A minibinder for a Zophobas morio lectin-domain protein

The surface covered by this binder combined a greasy helix, loops bearing isoleucines and aromatic rings, and a more polar stretch of strands. It belonged to a ricin B lectin domain-containing protein from Zophobas morio.

The target had this sequence: MGFKSETVCKGLFLQLVMFILCANTDNMVTGSDTCKLKRVWFFQNVINILTIQPLDSGRIVVQPTDYESNSTQYFRIECGSKPGLFYLVHNVTGKVLDIERVSPHHVILASIDESLWQQWSVESTSLRVTNAATMLVLAIEDSNFVPGAGVVVETQSAEITPNQMWIVEDYEDE

The starting design, a helical minibinder of 80 residues, had this one: QKLSEEFFEKFKEQQREHLSWLGDEEIAELFENTVNDLSEENVEKLSEALEEKGKESRRAKDIAIPVLFYVYLLALARAQ

Predicted complex (target, then binder):
Amino acid sequence: MGFKSETVCKGLFLQLVMFILCANTDNMVTGSDTCKLKRVWFFQNVINILTIQPLDSGRIVVQPTDYESNSTQYFRIECGSKPGLFYLVHNVTGKVLDIERVSPHHVILASIDESLWQQWSVESTSLRVTNAATMLVLAIEDSNFVPGAGVVVETQSAEITPNQMWIVEDYEDE
Amino acid sequence: QKLSEEFFEKFKEQQREHLSWLGDEEIAELFENTVNDLSEENVEKLSEALEEKGKESRRAKDIAIPVLFYVYLLALARAQ
């Protein structure tokens, strides 16, 4: 059965598609117990297979998702200073996701200093990853959806904007 | 920020490329049917096939999610 009428069925069809998307994105990060799980996670952009990738310099870019068990794209999620806030700990280096304190707030890896600048919330509904100090969201710089593109934090758009939206998926081969 | 026709064409081609890596002709056909005719039936058929495929491997799941998100964006654009 197709849609009966575009006008009458618009909201229901969009809800169906959104429900299907949510069912496939796994919302495990919304629970307060997420930081107690012995799991690693990666942050993949919603519209492509580009994933948060730290560089040796400590700068963060996006690169094609590396599915190997020894990938350098994995993060641990550890409890922050308040419920719902997390440190995002780079698995192989132990450094945490942080941002430069001045605009344009490039996303970097840094040694933990336990400040709000290093703490994040992961929003299962909006698929945003929000920096606790600034309330800015993790984004592919300039919507430049190519390997090697920079990652920044920026003002969350009120509209659906794919460069600010991430699928946070666990790696269960523990 | 309103998504352009150029955006949708670019990312449709990208989903086609990603789907080709799965080597599943049925899913590729379901995708084409769905982007050419956004109906509840087509979306459900595509979603069920992608969900089952995604259970086979993490790579398949990671390919399936952007495909479904693309369909969602297309549906959203059509609703406007």

Nothing here was measured; every structure and outcome came from a computer prediction.

At the start, the binder's fourth helix supplied most of the interface, while its first helix lay along the target loop of Ile47, Asn48 and Ile49. Each trial made substitutions in the binder and was compared with the current lead, the best design up to that point.

The first trial put valine in place of Ile65, which rested against the target's Asn24 and Ile167 from the fourth helix. The predicted binding verdict was unfavorable. Valine kept the target's Ile167 but traded Asn24 for Thr25. Being one carbon smaller, it may have filled the space less well in this version of the binder.

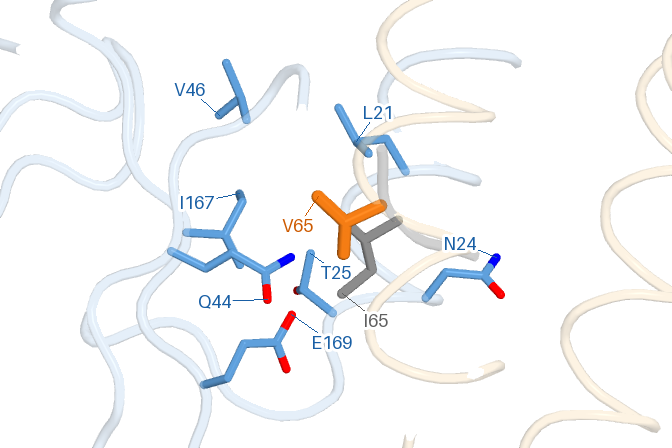
Valine in place of Ile65 near the target's Asn24, Thr25 and Ile167, with the old side chain gray, the new one orange and target residues blue. Each close-up shows one of several predicted models, with close polar atoms joined by dashes; the text counts only contacts that most of the models share.

The second trial put threonine in place of the same Ile65. This variant was predicted to bind far less tightly than the current lead. Threonine touched what valine had, but the binder's Arg58 lost the target's Phe42 and Asp170, and its Arg59 lost the target's Tyr67. Those losses along the helix may explain why two similarly shaped side chains differed in cost.

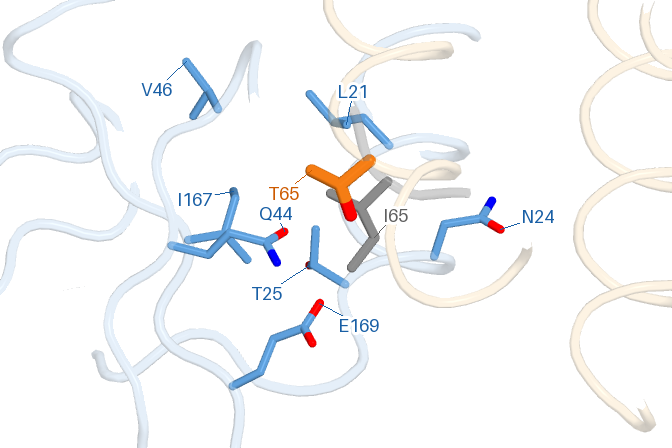
Threonine in place of Ile65, beside the target's Asn24, Thr25 and Ile167.

Next came glutamine in place of Phe11, a first-helix ring lying against the target's Ile47 and Phe145. According to the prediction, this made the binder better at holding the target, and it became the current lead. Glutamine still touched the target's Ile47 and added a hydrogen bond to Asn48. The binder shifted, its Phe7 moving from the target's Pro162 to Phe145. An amide probably suited this spot because the loop offered a polar partner beside its greasy one.

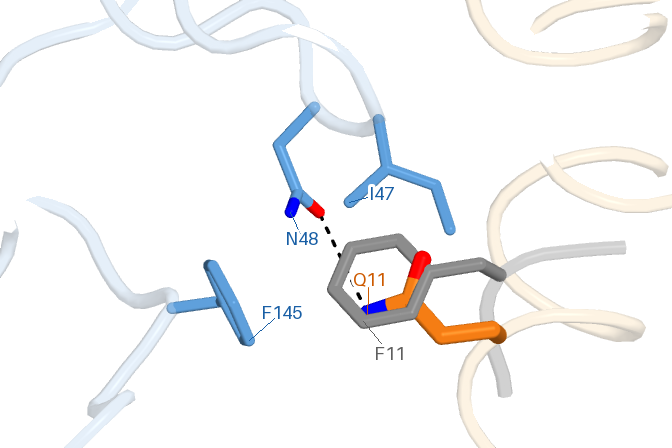
Glutamine in place of Phe11, with the target's Ile47, Asn48 and Phe145.

Further along that helix, the fourth trial put phenylalanine in place of His18, which touched the target's Ile49. Modelled binding stayed about where it was, and histidine was kept. The new ring reached the target's Asn48 as well, but more nonpolar contact alone apparently added little.

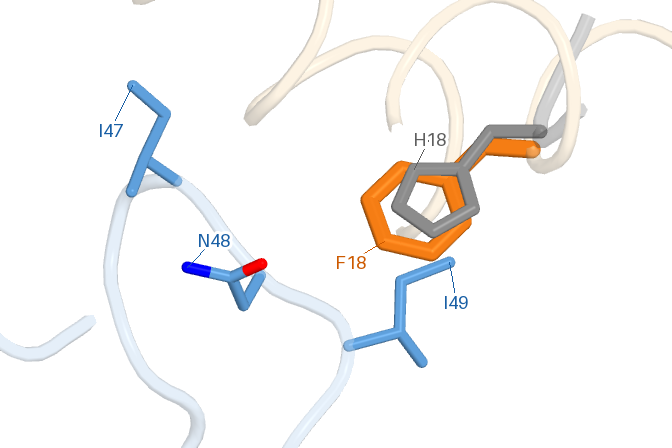
Phenylalanine in place of His18, by the target's Asn48 and Ile49.

The fifth trial put leucine in place of Pro66, a fourth-helix residue set against the target's Ile47. Here the computed verdict was strongly unfavorable. Leucine touched the whole target stretch from Val46 to Ile49, but the binder moved. Its Gln11 lost the hydrogen bond to the target's Asn48, and its Lys61 lost a salt bridge to the target's Glu169. The larger side chain may have wedged the loop away from its other partners.

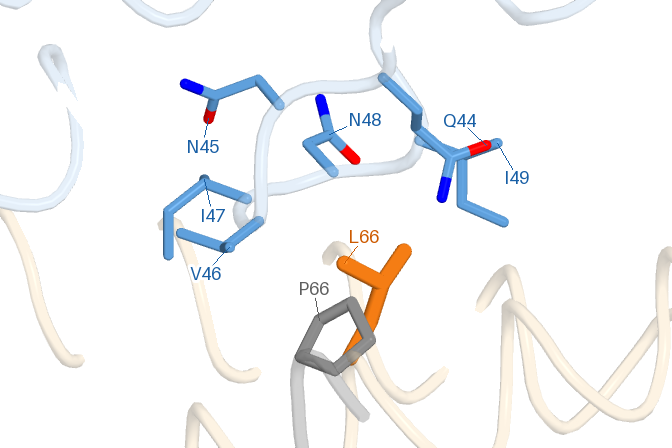
Leucine in place of Pro66, facing the target's Val46 through Ile49.

Then came leucine in place of Tyr70, which only grazed the target's Ile47 one helical turn away. This variant was expected to bind less tightly than the current lead. Leucine grazed the same residue, while the binder's Gln11 stopped resting on it. The ring may have supported its neighbors, though its own contacts did not explain the loss.

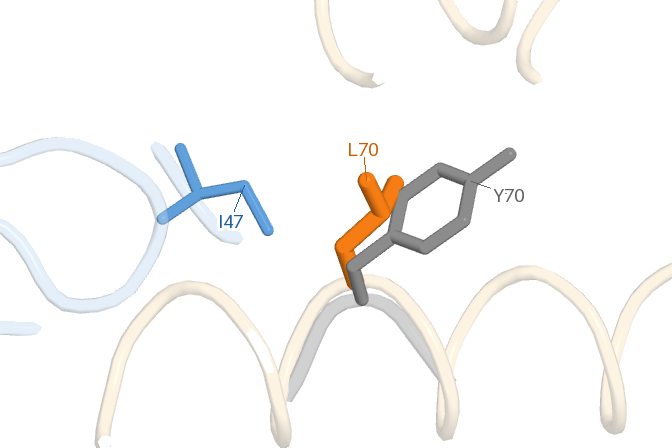
Leucine in place of Tyr70, near the target's Ile47.

The seventh trial put phenylalanine in place of Arg78, which brushed the target's Met1 from the end of the fourth helix. By the prediction, the binder was no better or worse at holding the target, so arginine stayed. The ring found no lasting partner, suggesting that this position lay outside the working interface.

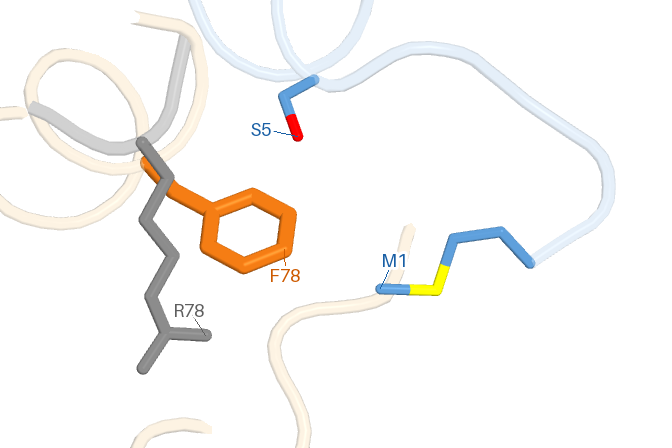
Phenylalanine in place of Arg78, with the target's Met1 and Ser5.

Back on the first helix, the eighth trial put tryptophan in place of Phe7, which leaned on the target's Phe145. Predicted binding got worse. Tryptophan only skimmed the target's Ile47 and Phe145, and the hydrogen bond to the target's Asn48 passed from the binder's Gln11 to its Gln14. The double ring was perhaps too bulky to settle there.

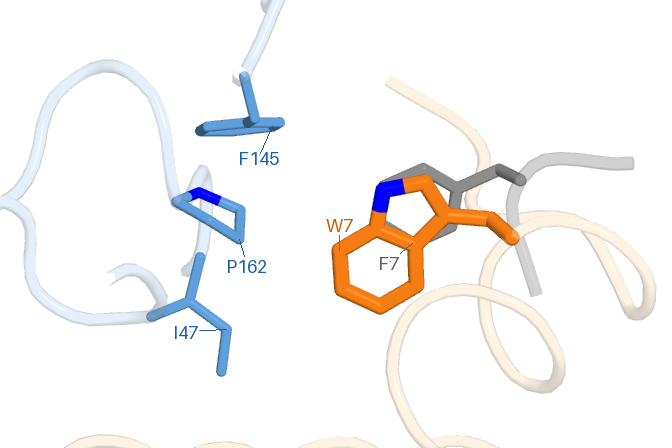
Tryptophan in place of Phe7, among the target's Ile47, Phe145 and Pro162.

The ninth trial paired lysine in place of Gln15 with serine in place of Pro66. Both old residues met the target's Ile47, glutamine by a hydrogen bond to its backbone and proline by packing. The predicted verdict was favorable, and both substitutions joined Gln11 in the current lead. Lysine kept the backbone bond, serine lightly touched the target's Val46 through Ile49, and the binder's Leu3 gained the target's Pro162, although some contacts elsewhere were lost. A small residue at 66 may have left the loop room, consistent with the leucine result, but neither substitution was tested alone.

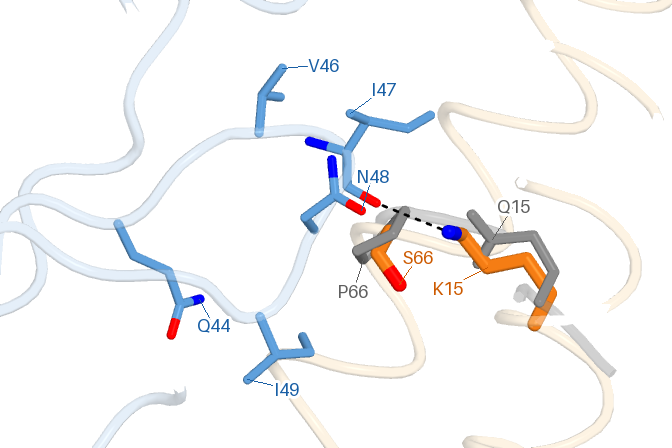
Lysine in place of Gln15 and serine in place of Pro66, around the target's Val46 through Ile49.

The tenth trial put serine in place of Gln80, the binder's terminal residue, which had no stable contact with the target. This variant was computed to bind about as tightly as the current lead and was set aside. Serine found no partner either, so there was probably little to gain or lose.

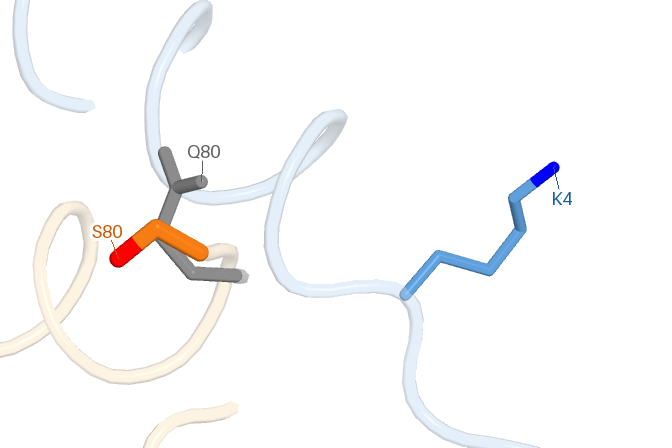
Serine in place of Gln80, with the target's Lys4.

Next was tyrosine in place of His18, which still lay against the target's Ile49. According to the prediction, the binder now held the target better, and tyrosine was carried forward. It kept the contact with Ile49 and hydrogen-bonded to that residue's backbone, while the binder's Lys61 gained a hydrogen bond to the target's Asn24. Phenylalanine, the same ring without a hydroxyl, had made no difference. That pointed to the hydroxyl as the useful part, although the two were tried in different leads.

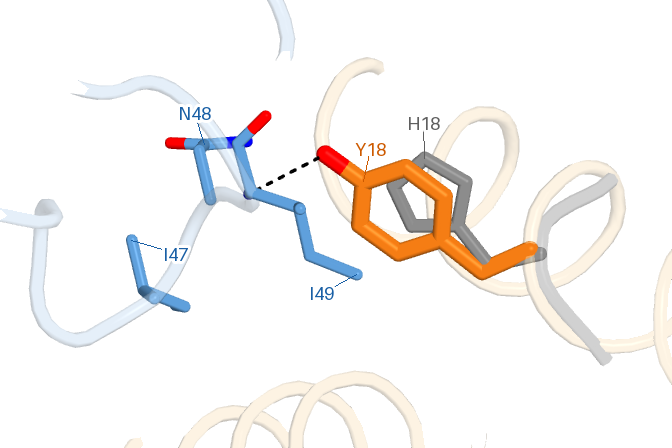
Tyrosine in place of His18, alongside the target's Ile47, Asn48 and Ile49.

The twelfth trial put histidine in place of Asp62. This fourth-helix aspartate touched the target's Gln44 and Ile49, hydrogen-bonded to Tyr67, and sat near the like charge of Glu169. Modelled binding stayed about level, and aspartate remained. Histidine removed the repulsion and hydrogen-bonded to the target's Gln44, Tyr67 and Glu169, but the binder shifted and its Lys61 let go of the target's Asn24. Gains and losses may have cancelled.

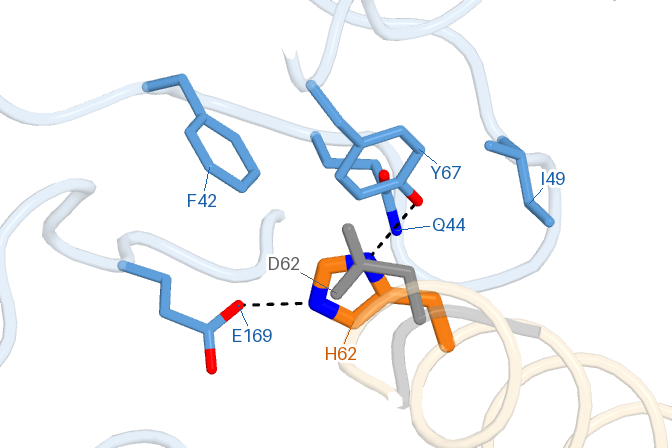
Histidine in place of Asp62, amid the target's Phe42, Gln44, Tyr67 and Glu169.

One turn away, the thirteenth trial put glutamate in place of Arg59, which lay on the target's Tyr67. The computed verdict was neutral, leaving the current lead unchanged. Glutamate lay on the same ring, so the contact probably relied on the side chain's carbon stem more than its charge.

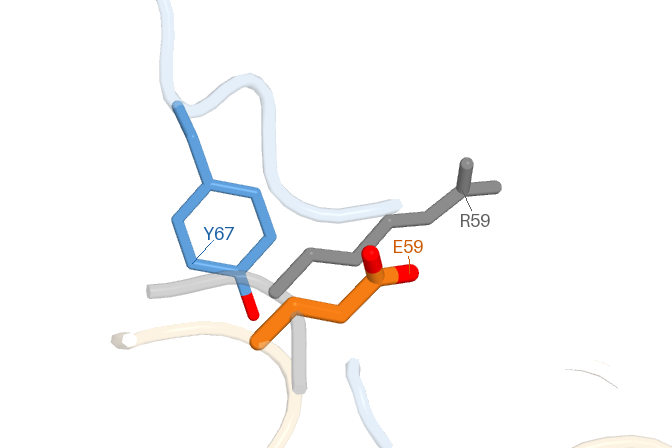
Glutamate in place of Arg59, next to the target's Tyr67.

The fourteenth trial combined methionine in place of Phe7 with threonine in place of Ile65. The ring had touched the target's Phe145, and the isoleucine by now touched the target's Ile20 and Asn24. The variant was predicted to bind about as tightly as the current lead and was not kept. Methionine made no lasting contact, threonine met the target's Thr25 and Ile167, and other binder residues picked up the target's Leu16, Ile20 and Ile160. Threonine's earlier heavy cost did not reappear; either the methionine or the intervening substitutions may have absorbed it.

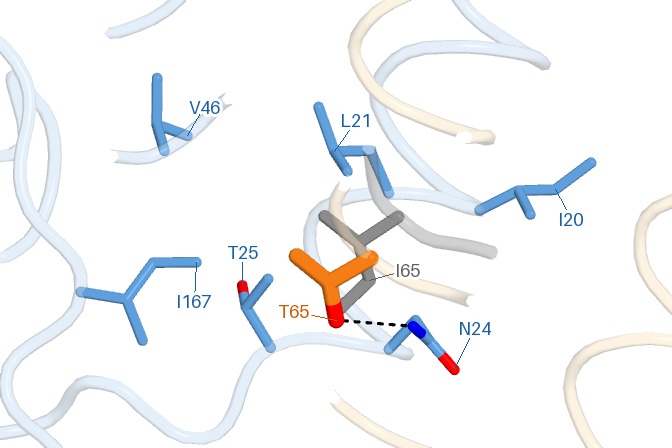
Threonine in place of Ile65, near the target's Ile20, Asn24, Thr25 and Ile167.

Another pair followed, leucine in place of Ile65 and valine in place of Ala75, whose methyl group met the target's Phe13. The prediction made the binder no better or worse at holding the target, and neither was retained. The binder shifted, leucine exchanged the target's Ile20 and Asn24 for Phe19 and Ile167, and valine just reached the target's Leu12. One set of largely greasy contacts seemingly stood in for another.

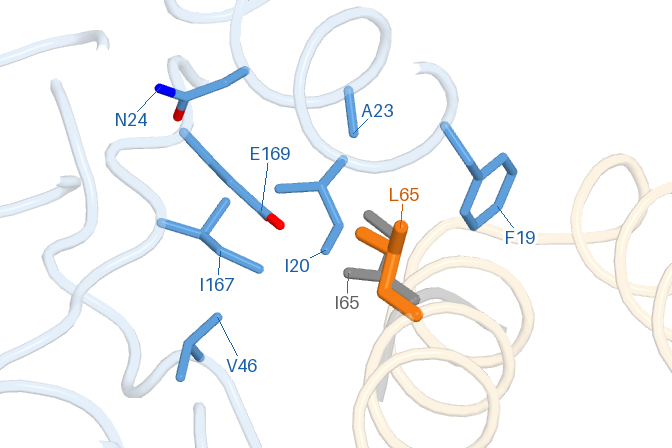
Leucine in place of Ile65, with the target's Phe19, Ile20, Asn24 and Ile167.

The sixteenth trial put phenylalanine in place of Tyr72, a fourth-helix ring nestled among the target's Phe13, Leu14, Val17 and Ile160. Expected binding stayed about where it was, and tyrosine was kept. Phenylalanine met the target's Leu12, Phe13 and Ile160. On this hydrophobic patch, the ring apparently mattered more than the hydroxyl.

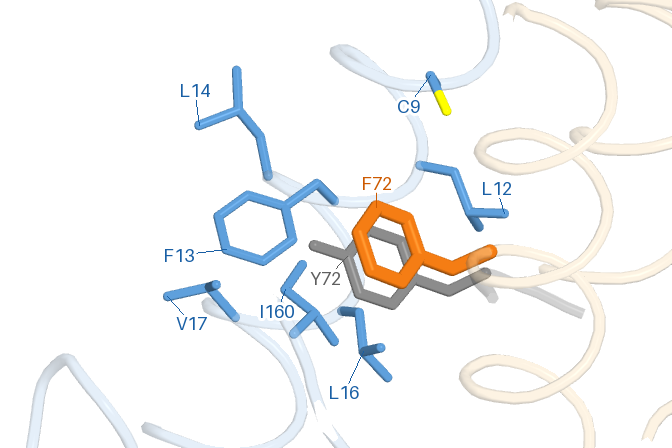
Phenylalanine in place of Tyr72, among the target's Leu12, Phe13, Leu14, Val17 and Ile160.

Then came aspartate in place of Ile65, the neighbor of the target's Ile20 and Asn24. The predicted verdict was neutral, and the current lead stood. Aspartate gave up both contacts and sat near the target's negatively charged Glu169, so the contacts did not explain why it was tolerated. Position 65 may have mattered less once the binder's hold on the target loop had changed.

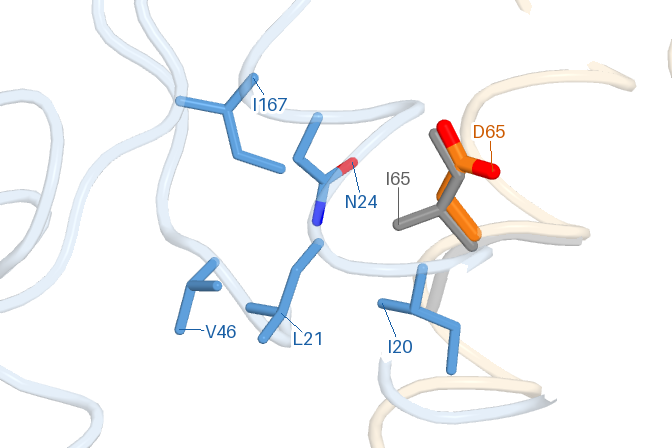
Aspartate in place of Ile65, by the target's Ile20, Asn24 and Ile167.

The eighteenth trial put lysine in place of Arg59, still resting on the target's Tyr67. This variant was modelled to bind about as tightly as the current lead and was not adopted. The binder shifted, but lysine stayed on the ring, again suggesting that various long side chains could serve.

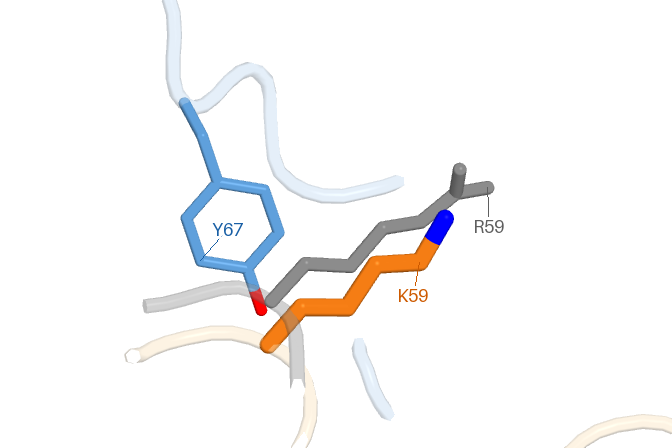
Lysine in place of Arg59, beside the target's Tyr67.

The best design overall came from the eleventh trial, and its predicted binding was far better than that of the start, with a confidently modelled interface. It carried glutamine in place of Phe11, lysine in place of Gln15, tyrosine in place of His18 and serine in place of Pro66.

Its sequence was: QKLSEEFFEKQKEQKREYLSWLGDEEIAELFENTVNDLSEENVEKLSEALEEKGKESRRAKDIAISVLFYVYLLALARAQ

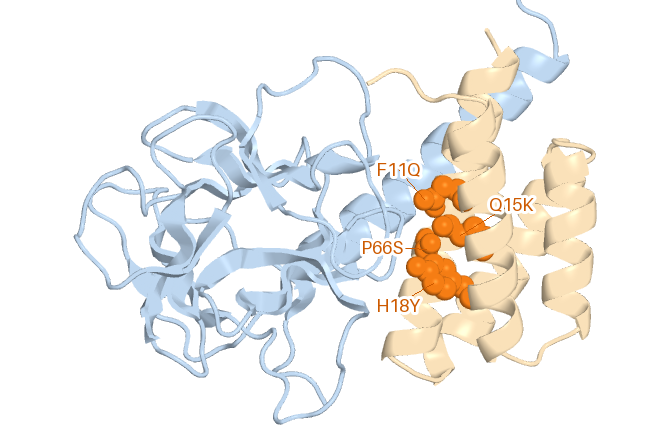
The whole final complex, with the target pale blue, the binder pale orange and the side chains that differ from the start as orange spheres.

So what did this target want? Above all, the predictions favored hydrogen bonds combined with packing along its loop from Ile47 to Ile49. In the best design, the binder's Gln11 bonded to the target's Asn48, its Lys15 and Ser66 to the backbone of the target's Ile47, and its Tyr18 to the backbone of the target's Ile49. Aromatic rings covered the greasy surface: binder position 72 sat by the target's Phe13 and Ile160, and the binder's Phe69, never varied, sat among the target's Leu21, Val46, Ile47 and Met165.

The predictions favored a small residue at binder position 66 and tyrosine at 70, and went against leucine at either and tryptophan at 7. Isoleucine was the safest choice at 65, though its advantage depended on the rest of the binder. Positions 59, 62, 78 and 80 tolerated what was tried without predicted gain. The thing to avoid was bulk that crowded the target loop, especially where it cost the hydrogen bonds already made there.